# An antibody Fv against a glyoxalase-family protein

The target was a Pseudomonadota protein of the glyoxalase/bleomycin resistance protein/dioxygenase superfamily. The site combined an acidic helical face, running from Ile12 to Ser24, with neighbouring loop and strand segments at Glu61–Asp63, Leu88–Ser91 and Arg108–Gly112.

Target sequence: MRLDHINISAPIDLLLEVRDFYCSVLGLREGHRPDFARSGFWLYADDQPLVHLVESNVHFESDSPHYLDHVAFRTENLNAVVDKLESLGVSYTKTHVPGGTMRQVFFRDPAGTGIEVNSNQ

Starting Fv: VH: EVQLVQSGAEVKEPGSSVKVSCKASGGTFKLFRISWVRQAPGQGLEWMGVIISSSGKTNYAQKFQGRVTITADESTTTVYMELSSLRSDDTALYYCARRGRFIFIGNKRRRKPTPWGQGTLVTVSS VL: AIRMTQSPSSLSASVGDRVTITCRASQSIGRSLNWYQQKPGKAPKVLIYGASKLQSGVPSRFSGSGSGTDFTLTISRLQPEDFATYYCQQSSSLLYSFGGGTKVEIK

Predicted structure:
Amino acid sequence: MRLDHINISAPIDLLLEVRDFYCSVLGLREGHRPDFARSGFWLYADDQPLVHLVESNVHFESDSPHYLDHVAFRTENLNAVVDKLESLGVSYTKTHVPGGTMRQVFFRDPAGTGIEVNSNQ
Amino acid sequence: EVQLVQSGAEVKEPGSSVKVSCKASGGTFKLFRISWVRQAPGQGLEWMGVIISSSGKTNYAQKFQGRVTITADESTTTVYMELSSLRSDDTALYYCARRGRFIFIGNKRRRKPTPWGQGTLVTVSS
Amino acid sequence: AIRMTQSPSSLSASVGDRVTITCRASQSIGRSLNWYQQKPGKAPKVLIYGASKLQSGVPSRFSGSGSGTDFTLTISRLQPEDFATYYCQQSSSLLYSFGGGTKVEIK
């Protein structure tokens, strides 16, 4: 069992903002997506569509933390992520895993999804 | 800060075309989604269409389909709206507007201000 | 296209009054509704986004409510600077549309 993807559903205007955020901050890229009935995007790291975006007007919106607190991504260049967050004015928290060298950055995407980006470097 | 500066007022003959420019400064132009909205004298706001600057993809309101063309030039960070086959009821103030962005500051989602151009008056002589 | 029906088209009110403006969509738009304020000779500005969220810098006397097809903008204690025209606008599709507007005038 391994994680295949996450899916984020939002109204189209917010969904476009989420796409631009993931591409800009995490370096993901829009790629091939099958022709589904509902509009959306697949965002790739290398050859893998890790993040699926689907248009929806029926999902709730909340700024409060959810029980699913965050999803985490690994990078070799954490400083580039932090630089992009600062250029966008996005709040973030830097930390490290106790007893190790892994650095972590926590922030939220435009839909309110918690994101961790981490690096051993 | 993002600012949108539009071209000056124009007076046009019926049957001609007009092309209004909207130059963006600040921000990252390829991430912009620019709408065009017009307002006839004493009337409400009328949405005309949108362009996604990164792809050049457009969506037009049905009323303007076939007469409106919206384009973007990334090298000059400028969006253009062209309206053809002008008639007297196309006399209006034409605005470009960038769609808002969402960011989180602390635990609050905040919508960045939605900049609008100053408007371009297009007068179609009767 | 999603039609937005806004009412009333105009109203007269006094400073301190509670003012309510309604907007109905021809189909469900979830919470994808914005409210704009426009003063004469000025570009519109966003007051409310996502049906109920205040834009930064907007006074708390403005509030929005609703989801689906029926939406309301409320000004709890009308101030002199609030005399303006108000528009609803749906953003549930790339084909946006505005309501017809509501002019709020001093009584």

All structures and binding effects described here were computed, not measured. Numbering is sequential along each chain; antibody residues carry VH or VL, and unprefixed residues belong to the target. Each mutant was built on, and compared with, the best design so far, called the incumbent.

## The rim of the paratope

Mutating VL lysine 53 to asparagine left predicted affinity about the same. This CDR-L2 lysine had formed a salt bridge with Asp63, whereas the asparagine only grazed Glu61. The bridge was apparently dispensable, or was offset by new packing of VH Leu31 on Ser24 and VL Ser91 on Asp13. The starting design stayed the incumbent.

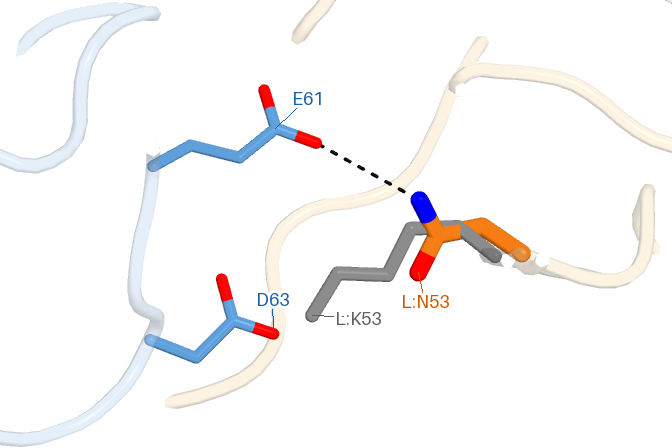
VL lysine 53 to asparagine near Glu61 and Asp63, with the old side chain gray, the new one orange and target residues blue. Here and below, any dashes link polar atoms that lie close in one sampled model; a bond that most other predictions lack is treated as absent in the text.

With VH serine 54 changed to tryptophan, the modelled interaction got weaker. The serine, in CDR-H2, had only brushed Arg19, and the mutant had no reliable placement on the target. An indole may have been too bulky for this spot, but there were no dependable contacts to confirm that.

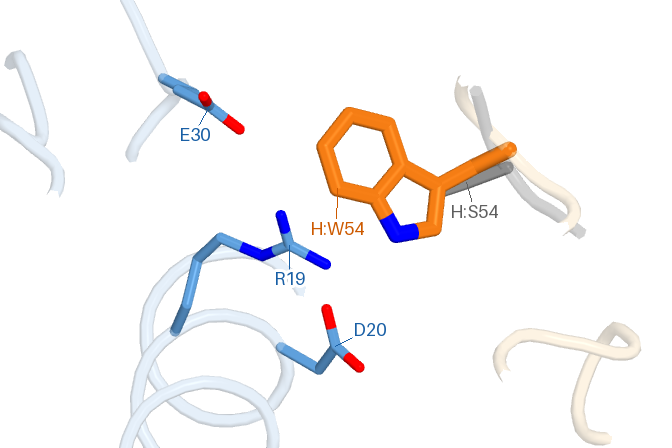
VH serine 54 to tryptophan, overlaid on the incumbent's pose, with Arg19, Asp20 and Glu30.

A double mutant, VH asparagine 107 to glutamate and VL leucine 94 to tyrosine, was predicted to destabilize the complex severely. VH Asn107 had lain at the edge of Asp63 and Arg108, and VL Leu94 had packed on Ile12. The mutant could not be placed with confidence. Either repulsion from Asp63 or crowding at Ile12 could have contributed, and the pair could not be separated.

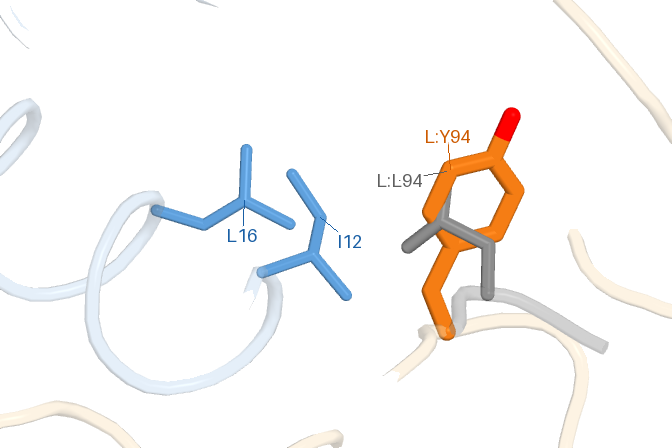
VL leucine 94 to tyrosine, overlaid on the incumbent's pose, with Ile12 and Leu16.

VH serine 55 to aspartate increased predicted affinity. Neither residue held a steady contact with the target, so the effect looked indirect. Nearby in CDR-H2, the backbone of VH Ile52 and the side chain of VH Ser53 gained hydrogen bonds to Arg19. Meanwhile VH Arg33 lost its salt bridge to Asp13, and CDR-H3 lost its backbone hydrogen bonds to the target's Ser91. A negative charge may have suited the loop facing Arg19, though the contacts did not establish this. The mutant became the incumbent.

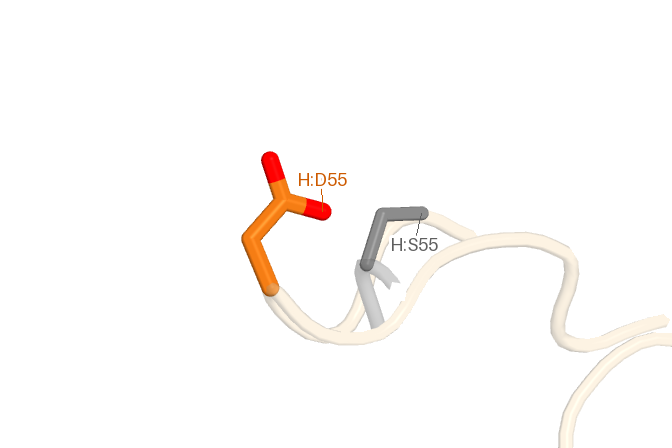
VH serine 55 to aspartate, with the parent overlaid on the mutant's pose and no target residue close enough to draw.

## Around Ile12, Asp13 and Leu16

Predicted affinity was essentially unchanged by VH arginine 99 to lysine. The arginine, at the base of CDR-H3, had formed a salt bridge with Asp13, and the lysine kept that bridge while also packing against the aspartate. Either long, positive side chain seemed able to do the job. The incumbent kept its arginine.

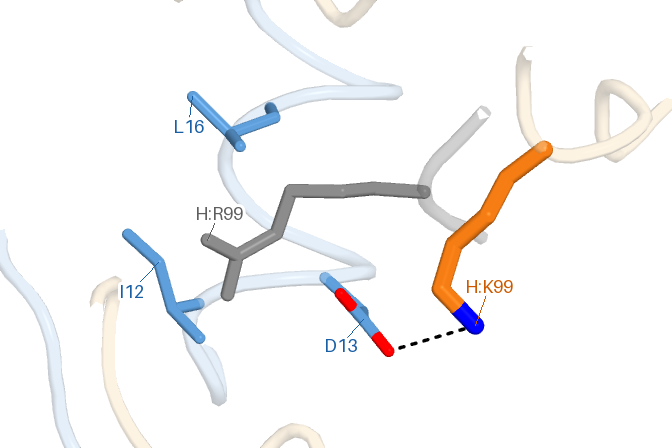
VH arginine 99 to lysine, shown with Ile12, Asp13 and Leu16.

VL serine 92 to aspartate made the modelled interaction much weaker. This CDR-L3 serine had sat in loose contact with Ile12, Glu55 and Asn57, and the mutant had no convincing binding pose. A carboxylate between a hydrophobic side chain and a glutamate would plausibly pay for both lost hydration and charge repulsion.

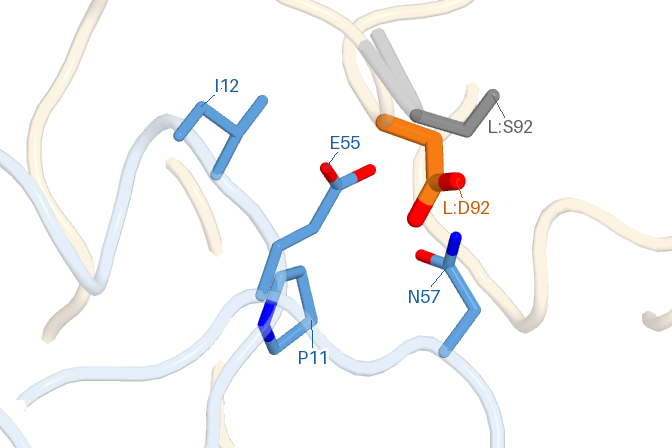
VL serine 92 to aspartate, overlaid on the incumbent's pose, with Pro11, Ile12, Glu55 and Asn57.

Changing VH isoleucine 52 to tryptophan made no real difference to predicted affinity. The isoleucine had packed on Phe41 and hydrogen-bonded to Arg19 through its backbone; the tryptophan packed on Leu16 instead. VH Arg33 traded its salt bridge with Asp20 for one with Asp13, and VH Ser53 let go of Arg19. The exchanges apparently balanced, and the mutation was not kept.

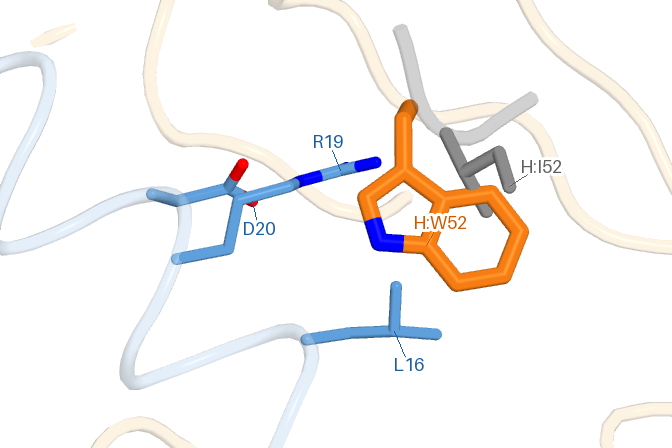
VH isoleucine 52 to tryptophan, with the parent overlaid on the mutant's pose, beside Leu16, Arg19 and Asp20.

Predicted affinity decreased when VL leucine 94 became proline. Where the leucine had packed on Ile12, the proline hardly reached it, and the hydrogen bonds from VH Ile52 and VH Ser53 to Arg19 also disappeared. Proline is shorter and constrains the backbone, so it probably fitted this hydrophobic spot less well.

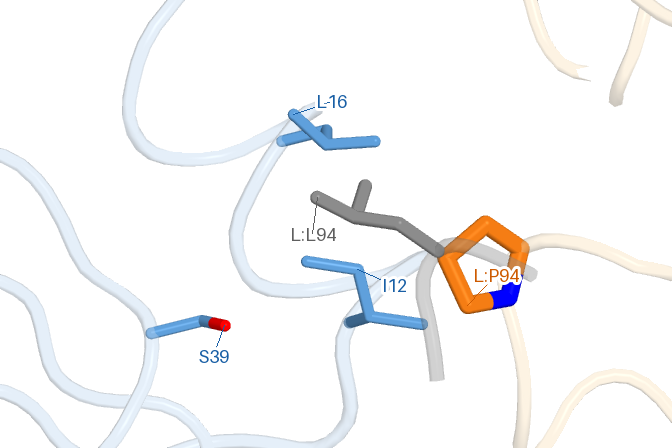
VL leucine 94 to proline, shown with Ile12, Leu16 and Ser39.

## Aromatic side chains in CDR-H3 and CDR-L3

Together, VH phenylalanine 102 to tryptophan and VH phenylalanine 104 to arginine weakened the modelled interaction. The tryptophan kept the old packing on Leu14 and Glu17 and the backbone hydrogen bond to Glu17. It added a side-chain hydrogen bond to that glutamate but lost touch with Asp13. VH Phe104 had lain against Asp63, Arg108 and Gly112, whereas the arginine packed only on the like-charged Arg108. The whole pose shifted, and neither mutation could be blamed alone.

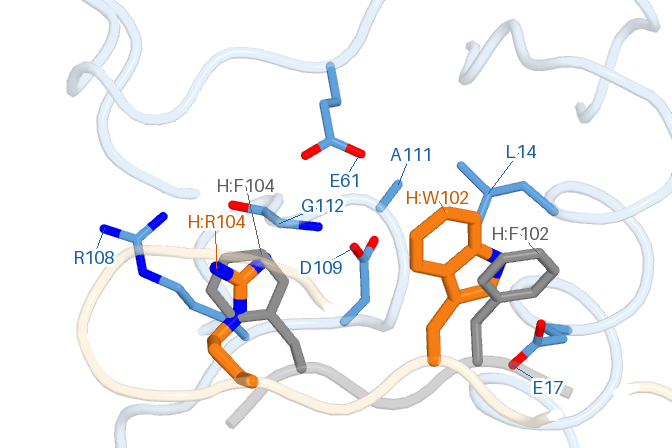
VH phenylalanine 102 to tryptophan and VH phenylalanine 104 to arginine, with Leu14, Glu17, Glu61, Arg108, Asp109 and Gly112.

VL leucine 94 to phenylalanine was predicted to destabilize the complex. The ring kept the packing on Ile12 and extended to Ser39 and Phe41, while VL Ser32 lost a hydrogen bond to Asn57. The extra packing did not explain the decline. Taken with the proline mutant and the tyrosine-containing pair, the result suggested that leucine's size and shape mattered more here than added surface.

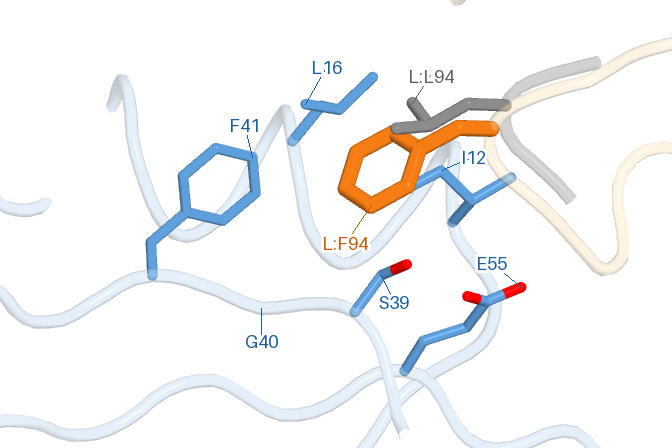
VL leucine 94 to phenylalanine, shown with Ile12, Leu16, Ser39, Gly40, Phe41 and Glu55.

The modelled interaction held steady with VL tyrosine 96 to phenylalanine. Removing the hydroxyl removed a hydrogen bond to Asp13, but the ring still packed there. In CDR-H2, VH Ser54 picked up hydrogen bonds to Arg19 and Asp20 as its neighbours lost theirs to Arg19. The hydroxyl appeared optional, and the incumbent stood.

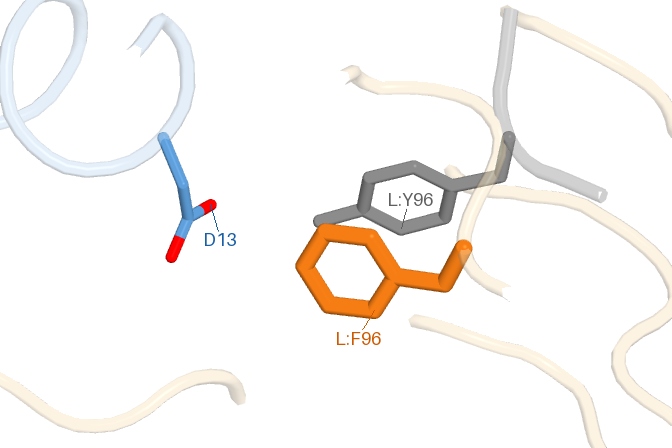
VL tyrosine 96 to phenylalanine beside Asp13.

VH phenylalanine 104 to lysine lowered predicted affinity. The ring had packed on Asp63, Arg108 and Gly112, and without it the Fv found no well-defined pose. This single mutation suggested that a flexible cation was a poor substitute for a flat aromatic face beside Arg108, consistent with the earlier arginine-containing pair.

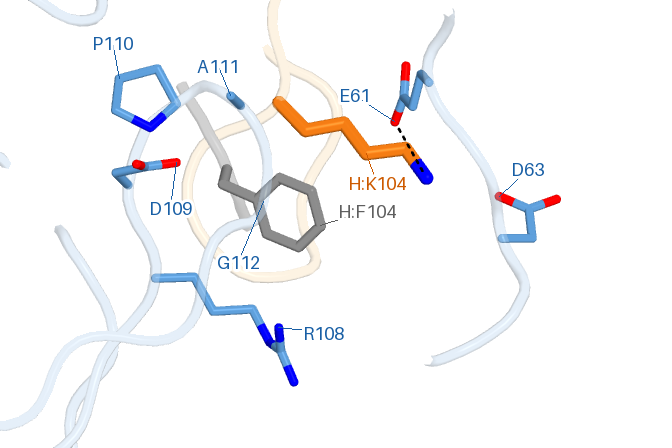
VH phenylalanine 104 to lysine, shown with Glu61, Asp63 and Arg108 through Gly112.

## The heavy-chain loops

VH leucine 31 to phenylalanine strengthened the modelled interaction. In the incumbent, this CDR-H1 leucine had no persistent contact, but the phenylalanine packed on Asp20, Ser24 and Leu88. The larger ring probably filled space along the helix that leucine had covered poorly. VH Arg33 also moved from Glu17 and Asp20 to Asp13, and VH Ser54 gained a hydrogen bond to Arg19. This mutant, still carrying VH Asp55, took over as the incumbent.

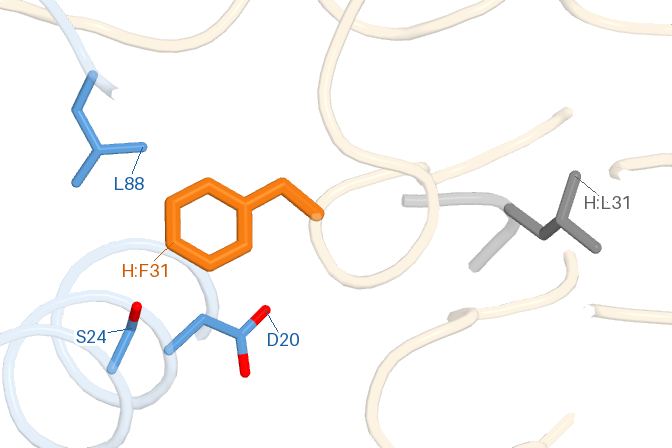
VH leucine 31 to phenylalanine, with the parent overlaid on the mutant's pose, beside Asp20, Ser24 and Leu88.

Combining VH phenylalanine 102 to leucine with VH phenylalanine 104 to tyrosine was predicted to stabilize the complex. The leucine gave up packing on Leu14 but kept Glu17 and Pro110, along with the backbone hydrogen bond to Glu17. The tyrosine preserved the ring's packing on Asp63, Arg108, Asp109 and Gly112 and the backbone pairing with the target's Ser91, and it added a hydrogen bond to Asp63. Elsewhere, VH Arg101 gained a hydrogen bond to Ser24, and VH Phe31 exchanged Leu88 for Cys23. The new hydroxyl was an appealing explanation, but neither mutation was tested alone. Both passed into the new incumbent.

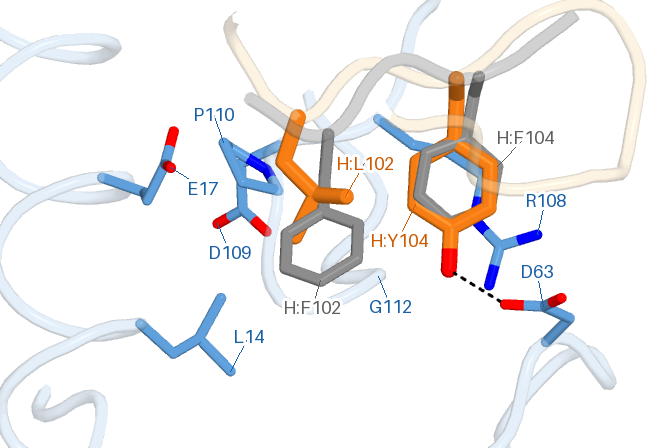
VH phenylalanine 102 to leucine and VH phenylalanine 104 to tyrosine, with Leu14, Glu17, Asp63, Arg108, Asp109, Pro110 and Gly112.

The pairing of VH lysine 57 to arginine with VH arginine 101 to tyrosine decreased predicted affinity. VH Lys57 had lacked a steady partner, while its replacement formed a salt bridge with Glu30 and packed on Phe41. VH Tyr101 packed on Leu88 in place of the old hydrogen bond to Ser24. However, VH Phe31 lost its packing on Asp20, Cys23 and Ser24, and VH Arg33 came close to the like-charged Arg19. Those costs probably outweighed the gains, though which mutation caused them was unresolved.

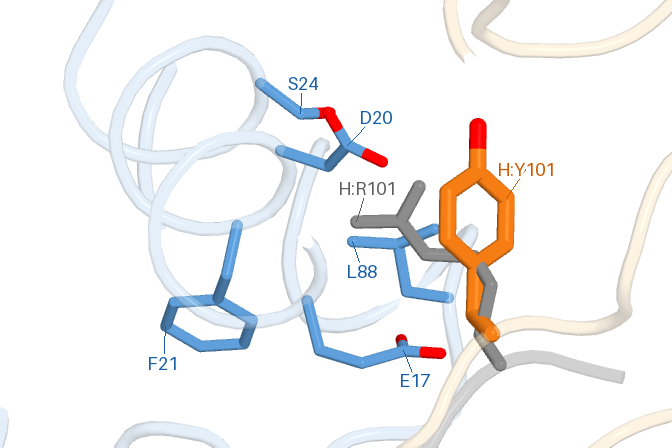
VH arginine 101 to tyrosine, shown with Glu17, Asp20, Phe21, Ser24 and Leu88.

VH isoleucine 103 to valine had little effect on predicted affinity. The isoleucine had packed on Gly89 and Val90, and the shorter valine reached only Val90. Some neighbouring CDR-H3 contacts with Ser24 and Pro110 also lapsed. A branched hydrophobic side chain against Val90 seemed sufficient, and the incumbent retained isoleucine.

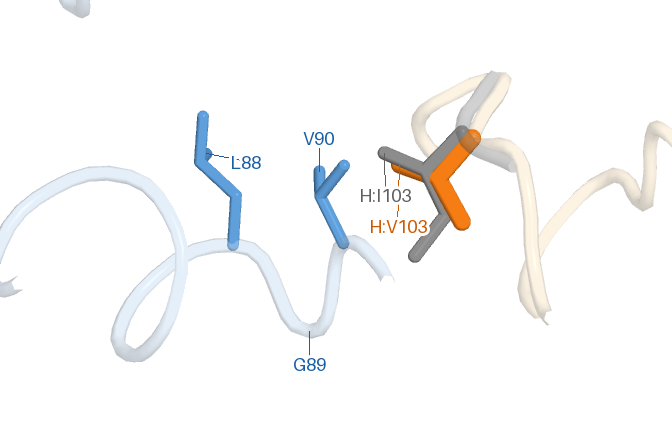
VH isoleucine 103 to valine, shown with Leu88, Gly89 and Val90.

With VH arginine 99 mutated to asparagine, predicted affinity fell sharply. The arginine had made a salt bridge with Asp13, and the mutant could not be positioned reliably. Because lysine had been tolerated earlier, the likely requirement was a positive charge on a side chain long enough to reach Asp13. Asparagine offered neither charge nor reach.

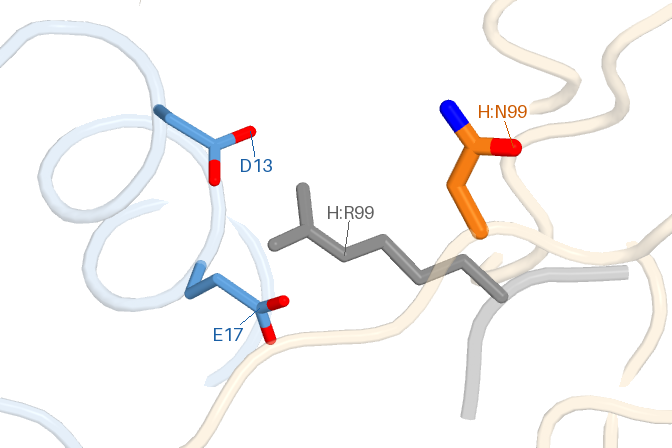
VH arginine 99 to asparagine, overlaid on the incumbent's pose, with Asp13 and Glu17.

## The assembled interface

The best design carried VH leucine 31 to phenylalanine, VH serine 55 to aspartate, VH phenylalanine 102 to leucine and VH phenylalanine 104 to tyrosine. Its predicted affinity was far higher than that of the starting Fv, and its interface was modelled with confidence. In this structure VH Asp55 did form a salt bridge with Arg19, supporting an electrostatic reading of that mutation.

Final Fv: VH: EVQLVQSGAEVKEPGSSVKVSCKASGGTFKFFRISWVRQAPGQGLEWMGVIISSDGKTNYAQKFQGRVTITADESTTTVYMELSSLRSDDTALYYCARRGRLIYIGNKRRRKPTPWGQGTLVTVSS VL: AIRMTQSPSSLSASVGDRVTITCRASQSIGRSLNWYQQKPGKAPKVLIYGASKLQSGVPSRFSGSGSGTDFTLTISRLQPEDFATYYCQQSSSLLYSFGGGTKVEIK

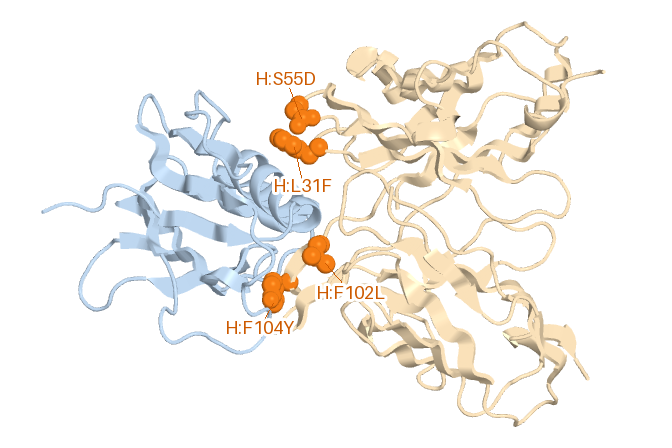
The final complex, with the target pale blue, the Fv pale orange and side chains that differ from the start shown as orange spheres.

Along the helix, the predictions favored a long, positive side chain at VH 99 facing Asp13, accompanied in the final model by VH Arg33 on Asp13 and VH Arg111 on Glu17. Arg19 was met by the small, polar VH Ser54 and the acidic VH Asp55. Phenylalanine was preferred to leucine at VH 31, against Asp20, Cys23 and Ser24, while leucine did best at VL 94, near Ile12 and Leu16.

Across the loops and strands, the predictions favored an aromatic ring at VH 104 against Asp63, Arg108, Asp109 and Gly112, with tyrosine there and leucine at VH 102 the best combination tried. Isoleucine or valine served at VH 103 against Val90. Backbone hydrogen bonds to the target's Ser91 and a salt bridge from VH Arg109 to Glu61 completed that side.

The predictions argued against a short, neutral residue at VH 99, a cation at VH 104, tryptophan at VH 54, aspartate at VL 92, and proline or an aromatic ring at VL 94. They also disfavored gaining outlying contacts at the expense of the packing of VH Phe31 on the helix.